# Reading a minibinder interface, side chain by side chain

The target is an HTH gntR-type domain-containing protein from Actinomycetes, and the binder is a helical miniprotein of 78 residues.

Target sequence: MAGRVAEELADEIIKGTIEAGHNLTEVEVATQRGVSRTPVREAMLRLEAWGLVRIAPKKGATVTVPTERERRELLTVRSMLETDIVRRIAENPDERTALAARLDDTVDQQRSNAASPDSFAALDFTFHSHIIHFDDNRIVTEISGLLAPRLARLTFLAIRAMTGDLQPVIDEHAALADAVRRGDVHRFEELIQAHLTGWHGHYEVAP

Starting design: FPIRLLGNIIKDEIKKIKKKKKKGEDIDEDVESLRGFLAGAEDFFEHYSKKNDDLDEDDVEFFLDKADEAKELLDSVQ

In silico complex, binder last:
Amino acid sequence: MAGRVAEELADEIIKGTIEAGHNLTEVEVATQRGVSRTPVREAMLRLEAWGLVRIAPKKGATVTVPTERERRELLTVRSMLETDIVRRIAENPDERTALAARLDDTVDQQRSNAASPDSFAALDFTFHSHIIHFDDNRIVTEISGLLAPRLARLTFLAIRAMTGDLQPVIDEHAALADAVRRGDVHRFEELIQAHLTGWHGHYEVAP
Amino acid sequence: FPIRLLGNIIKDEIKKIKKKKKKGEDIDEDVESLRGFLAGAEDFFEHYSKKNDDLDEDDVEFFLDKADEAKELLDSVQ
């Protein structure tokens, strides 16, 4: 029950259906979802752990507002995790080929979803997740799991702010996949930095 | 969380296609998008679940249910 409520609210926050800065009370959510207040309180604690809300006693939960600093810090950590994997596998052609194939497949799926912003954003998230989770590292999985909802929110914001077609994003991901395939760590680092500053730099967040 | 995100997208796309179909609107682009998304979502689920033995059983069940529902819808509109 609490898990379902937390995930439903997280989905609405990530997609912007519940706006940043909006206040959610336990009573309001319990009434709307047809549940008691106990699972709602538990759900709000989970949302706070994910950084999607801030809880204040007797005021419920306020949806957090992404900031320029938070965006930079979250995306920096994501790029650190990705680059570490790419650097490690650069000397292993079988691993480079395996990862690059998964990335190529995700790029193809993004091509067929270029007219569906929410689907495209979710596929963008999986592209980066394939890299981060390429190794069987449970600690990385735990860390990335805590960051994932806020990274997803940034991704959805970025895609919805695009005023043209999404082909440039597709081209950047294809280039990243090619850098992985070739073991070209320097190229990957260049592309991931440009991806961070260009793609994530043109949508508004709070100062 | 990632599994649930993908399941929610599948759910939303199924709902959109069914709504458009009832209105007699063109669904060809939506069907192609769902077909591609479902392929990506199932591929991600396979790789992610093998590396993550702490997955919430309810999230797994939700995803698989929505994926099956999408496959049925896609078969029905061919």

The binder sits on a mostly helical surface. At its N-terminus, F1 lies against target I14, A148, P149 and A152. Helix 1 sets L5 against target F125 and F156, and I9 against D118, S119 and A122. Helix 2 lays F37, F44 and Y48 along the target helix running from S119 to H133.

All structures and outcomes here are computed predictions, not measurements. Each design changes the current lead, initially the starting design, and is compared with it. Changes always name binder residues.

## 1. E32Q+G36R+N52Y

Problem: Is E32Q+G36R+N52Y bad news for binding?

Solution: Yes, predicted binding weakens. Binder R36 gains a hydrogen bond to the backbone of target S112, and Y52 one to that of H133, while Q32 finds no steady partner. But binder S33 loses its own bond to S112, and E13 its bond to S119. The new contacts may simply displace useful ones.

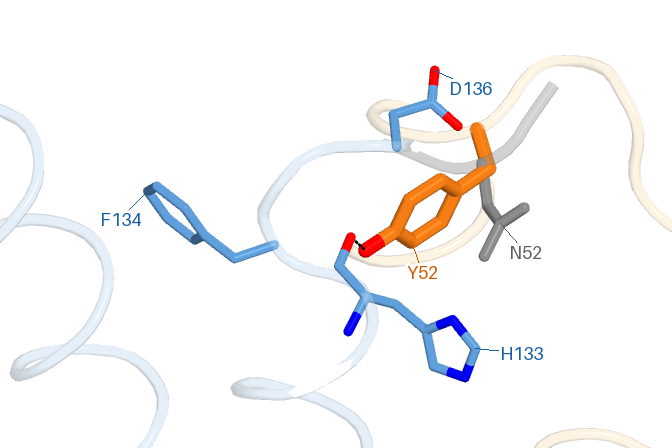
N52Y near target H133, F134 and D136, with the old binder overlaid on the new pose: old side chain gray, new orange, target blue. The close-ups each come from a single predicted structure, whose polar contacts are dashed; some don't hold up in repeat predictions, and the text doesn't count them.

## 2. L6R+N8S+Y48E

Problem: What happens to affinity when L6R+N8S+Y48E is introduced?

Solution: Predicted affinity falls sharply. Binder R6 adds a hydrogen bond to target T126, and S8 bonds to D11 and K15. However, Y48's packing against target H133 disappears, leaving a glutamate that only grazes R102. Polar gains plausibly fail to repay the lost aromatic contact.

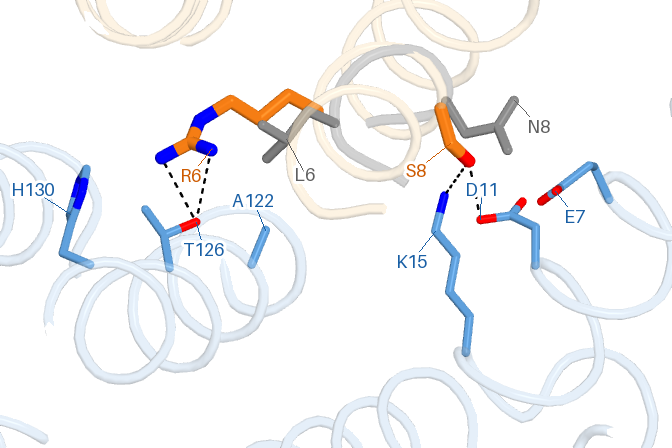
N8S and L6R with target D11, K15 and T126.

## 3. R4G+N8R+E29M

Problem: In a word or two, what does R4G+N8R+E29M do to binding?

Solution: Steep decline, the prediction says. Binder R8 forms salt bridges with target E7 and D11, but G4 gives up arginine's packing on E7, and M29 has no lasting contact. Glycine may also loosen helix 1, since it favors flexible backbones.

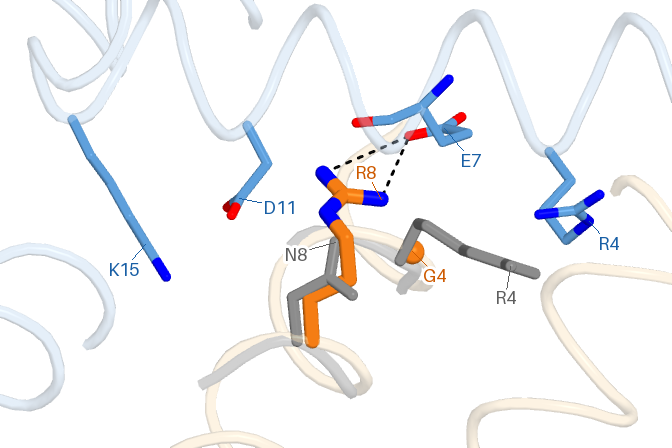
N8R and R4G with target E7, D11 and K15.

## 4. E32D+F37M+F44I

Problem: What would you expect from E32D+F37M+F44I?

Solution: Expect much weaker binding. Binder M37 keeps target L123 and reaches Q109, but loses the phenylalanine's contacts with S119 and A122. I44 keeps the same neighbors, and D32 has no steady ones. The pose shifts, and binder L5 leaves target F156. The two rings may help set the binder's position.

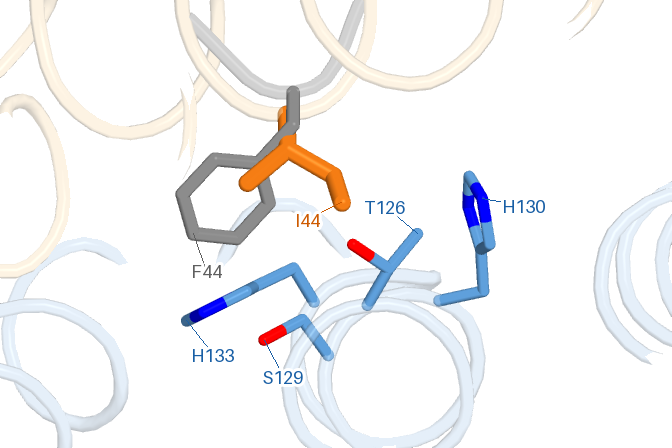
F44I beside target T126, S129 and H130, with the old binder overlaid on the new pose.

## 5. S33A+D59S+L64F

Problem: Assume S33A+D59S+L64F is introduced. Is binding predicted to drop?

Solution: No, it's predicted to rise. Binder A33 gives up serine's hydrogen bond to target S112, but keeps the backbone bond to N113 and now packs against that residue. S59 touches target E7, where aspartate had put two negative charges together. F64 stays off the interface. Snugger packing and less repulsion could both contribute. This becomes the current lead, carrying all three changes forward.

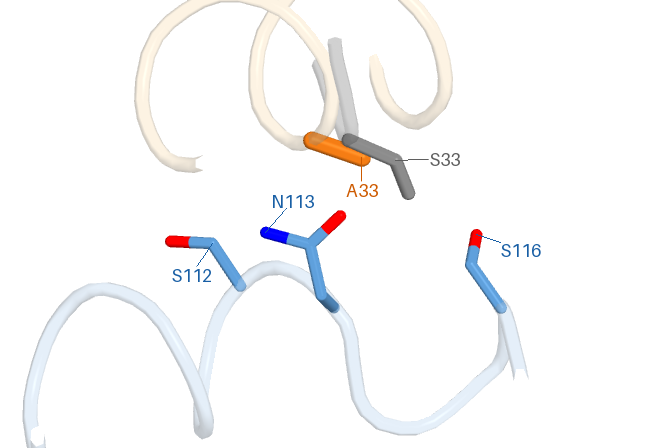
S33A beside target S112, N113 and S116.

## 6. P2V+A33L+D43K

Problem: Does P2V+A33L+D43K spell bad news for binding?

Solution: Yes, very bad in the prediction, which yields no reliable placement. In the lead, binder P2 rests on target E7, A10 and I14, A33 fits against N113, and D43 hydrogen-bonds to H130. Leucine might crowd its site, but without a trustworthy structure the cause stays open.

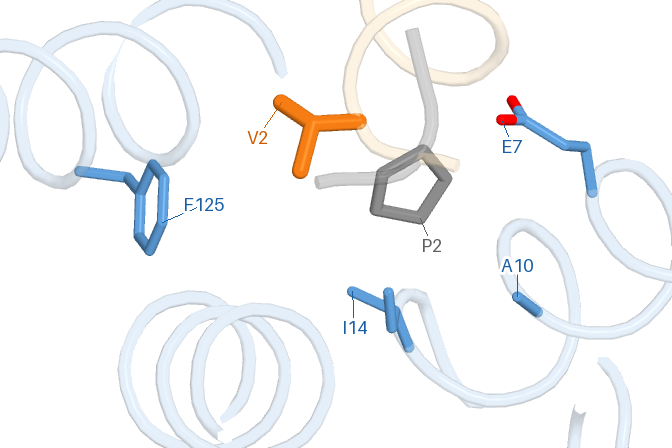
P2V near target E7, A10 and I14, with the variant overlaid on the lead's pose.

## 7. I9V+E13Q+E32K

Problem: How does affinity respond to I9V+E13Q+E32K?

Solution: Predicted affinity holds about steady. The shorter binder V9 keeps target S119 but loses D118. Q13 gains a hydrogen bond to target N113, and K32 only brushes S112, as glutamate did. Binder D43's bond to target H130 goes. Small gains and losses may cancel, and the lead stays.

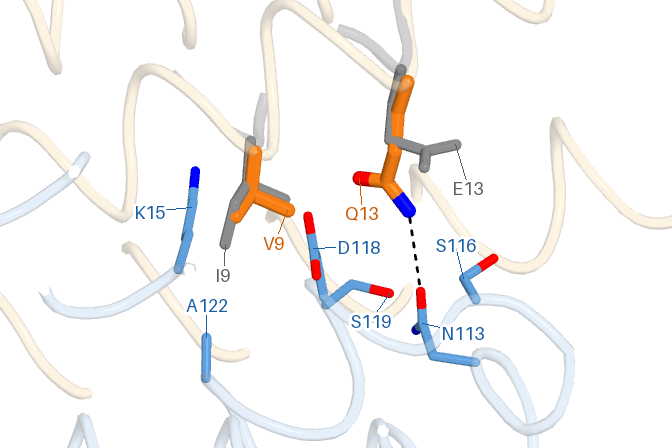
I9V and E13Q with target N113, D118 and S119.

## 8. G36T+G40D+K51H

Problem: Briefly, what is the binding consequence of G36T+G40D+K51H?

Solution: A large predicted decline, with no dependable pose. Both binder glycines lie close to target Q109, where a branched or charged side chain may not fit. Histidine also replaces the lysine that forms a salt bridge with target D136.

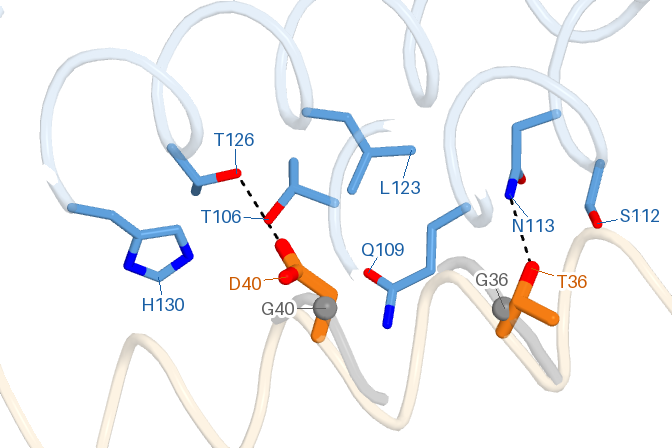
G40D and G36T with target Q109, N113 and L123.

## 9. L5F+I10M+H47Y

Problem: What should we expect from L5F+I10M+H47Y?

Solution: Expect roughly unchanged binding. Binder F5 keeps target I14 and F156, trading D11 for A122. Y47 replaces histidine's hydrogen bond to target R102 with bonds to the backbone of H130 and F134, and packs more broadly. M10 stays off the interface. Larger rings seem tolerated here, but the lead stays.

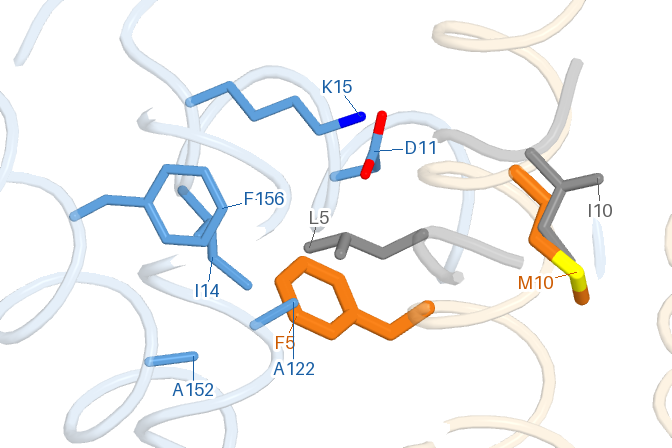
L5F and I10M with target I14, A122 and F156.

## 10. P2W+E32N+Y48F

Problem: With P2W+E32N+Y48F, is binding predicted to drop?

Solution: Yes, and steeply. Binder W2 moves from proline's site at target E7, A10 and I14 to F125 and A152, and the backbone bonds from binder I3 and R4 to target E7 vanish. N32 gains a bond to target S112, while F48 still packs on H133. The rearranged N-terminus is a plausible cause.

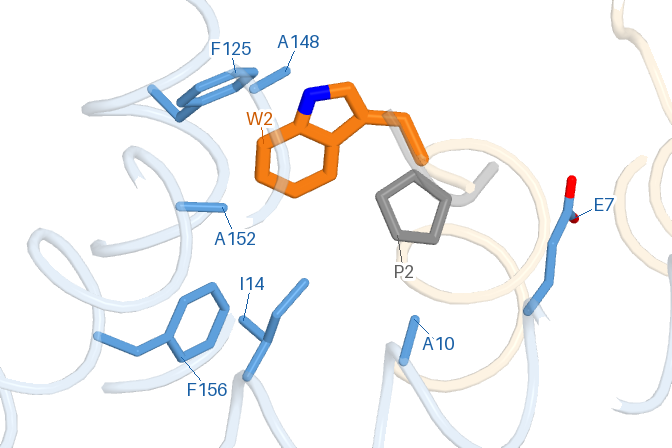
P2W with target E7, A10, I14, F125 and A152.

## 11. F37H+A39L+D56Y

Problem: Would F37H+A39L+D56Y be bad news for binding?

Solution: Yes, predicted binding is far poorer, and the binder cannot be placed with confidence. Histidine puts a more polar ring where binder F37 covers target S119, A122 and L123. The other changes add bulk near target Q109 and G3. Any of them could be responsible.

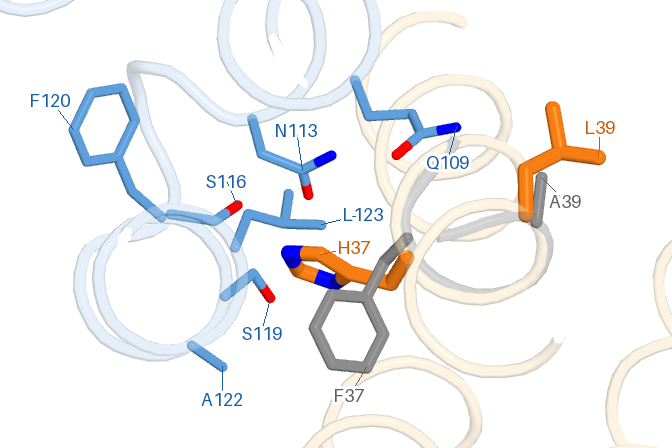
F37H and A39L near target Q109, S119, A122 and L123, with the variant overlaid on the lead's pose.

## 12. F1I+I3H+D56Q

Problem: Where does affinity go with F1I+I3H+D56Q?

Solution: Predicted affinity falls a long way, and the pose is uncertain. In the lead, binder F1 lies on target F125, A148 and A152, I3's backbone bonds to E7, and D56 touches G3. Isoleucine may cover that nonpolar patch less well than a flat ring, though this design cannot isolate it.

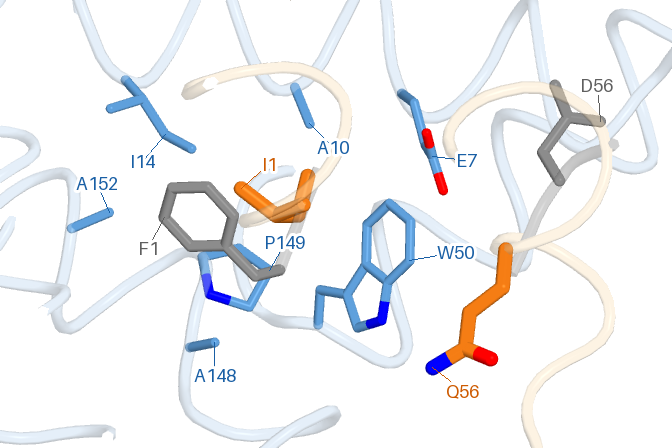
F1I and D56Q with target E7, I14, A148 and A152.

## 13. R4K+L5K+I9E

Problem: How would you sum up the effect of R4K+L5K+I9E?

Solution: Severe predicted decline, without a credible pose. Lysine shortens binder R4, which rests on target E7 and E8. K5 brings a charge where leucine met target I14 and F156, and E9 brings an acid toward target D118. Charge buried in a nonpolar patch and repulsion are both reasonable suspects.

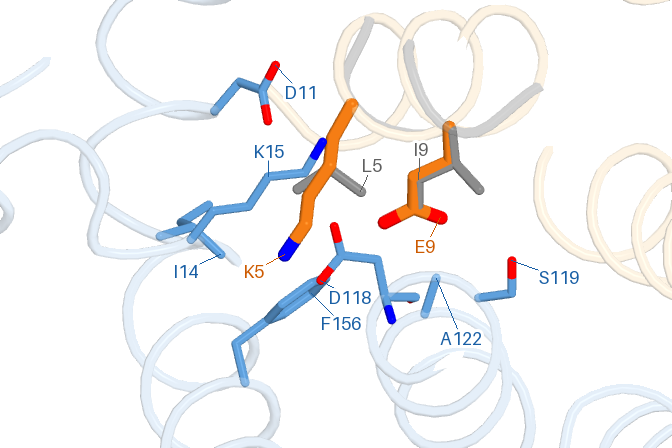
L5K and I9E near target I14, D118 and F156, with the variant overlaid on the lead's pose.

## 14. I3R+A33L+F37Q

Problem: What is the outlook for I3R+A33L+F37Q?

Solution: Expect far weaker binding. Binder R3 gains a salt bridge with target E7, but the backbone bonds to E7 are lost. L33 leaves target N113 for S116, and Q37 swaps the ring's packing on S119, A122 and L123 for a hydrogen bond to S116. Helix 2 appears to lose its close fit.

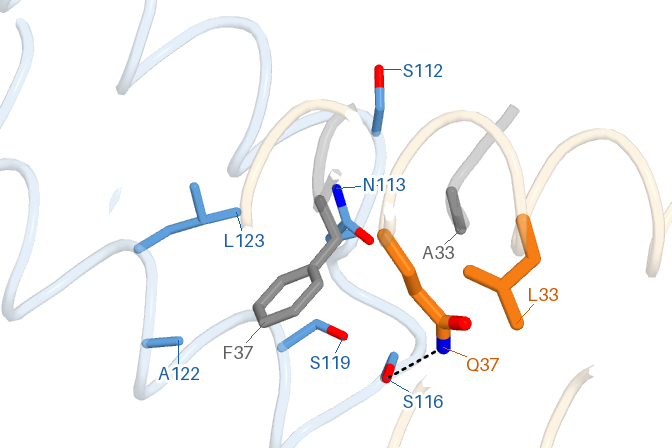
F37Q and A33L with target N113, S116, S119, A122 and L123.

## 15. I3M+G36A+E57P

Problem: Suppose I3M+G36A+E57P is applied. Does predicted binding drop?

Solution: No, it rises. Binder A36 packs against target Q109, which glycine hardly reached. M3 keeps the backbone bond to target E7, and P57 makes no steady contact. Binder F1 gains contacts with target I14 and W50 and a backbone bond to E7, while P2 leaves A10 and I14. Alanine may fill a small gap and steady the helix, though credit cannot be divided. All three changes enter the current lead.

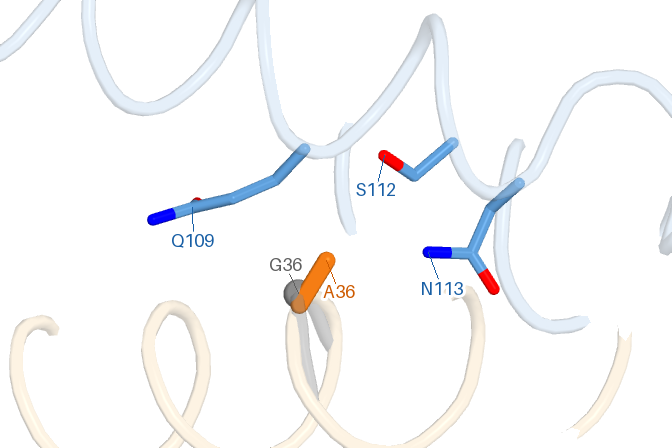
G36A beside target Q109, S112 and N113.

## 16. I9V+E13Q+E32K

Problem: On this lead, is I9V+E13Q+E32K bad news for binding?

Solution: No, the prediction is neither good nor bad. As in design 7, binder V9 loses target D118 and Q13 bonds to N113. K32 now packs on target S112, but binder D12 comes near the like-charged target D118. The trade looks about even, so the lead stays.

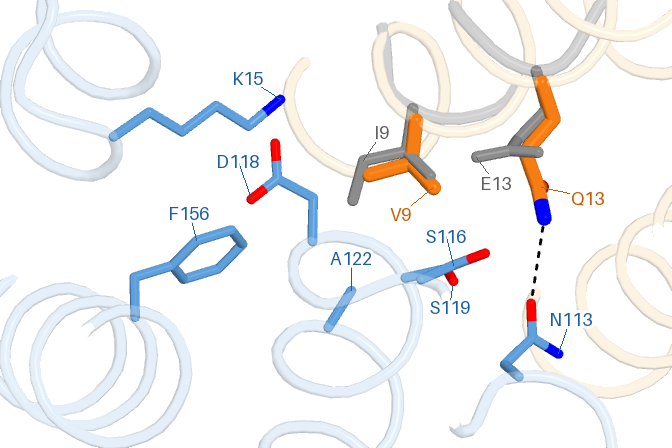
I9V and E13Q with target N113, S116, D118 and S119.

## The final design

Design 15 is the best overall. It carries I3M+S33A+G36A+E57P+D59S+L64F, has a confidently modelled interface, and is predicted to bind better than the start.

Final sequence: FPMRLLGNIIKDEIKKIKKKKKKGEDIDEDVEALRAFLAGAEDFFEHYSKKNDDLDPDSVEFFFDKADEAKELLDSVQ

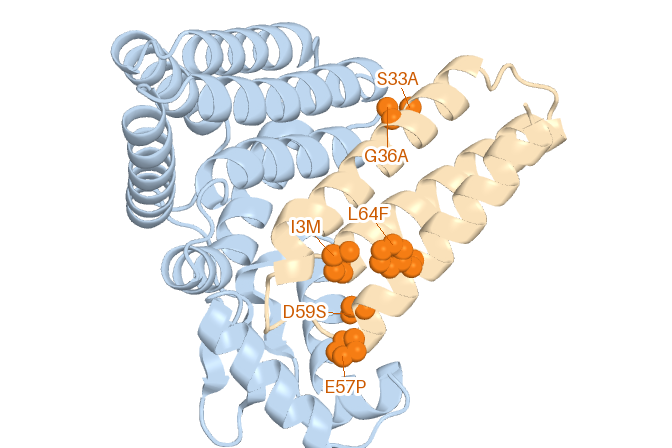
The whole final complex, target pale blue and binder pale orange, with side chains that differ from the start as orange spheres.

## What this target wants

Because changes come in groups, single-position lessons are inferences. The predictions favor nonpolar side chains at the center of the interface: binder F1 by target I14, W50 and A152, leucine or phenylalanine at 5 by F156, and isoleucine or valine at 9 by S119. On helix 2, they favor keeping F37, F44 and Y48 along the target's S119 to H133 helix. Every design replacing F37 fares far worse.

Binder positions 33 and 36 appear to need small side chains, with alanine favored against target N113 and Q109. Glycine at 40 is best left alone. Around the edges, the predictions favor keeping P2, R4, N8 and D56, the N-terminal backbone bonds to target E7, and the salt bridge from binder K51 to target D136. Serine at binder 59 avoids an acid facing E7.

They disfavor extra bulk at 33 and 36, charges at 5 and 9, and giving up established packing for a new hydrogen bond or salt bridge.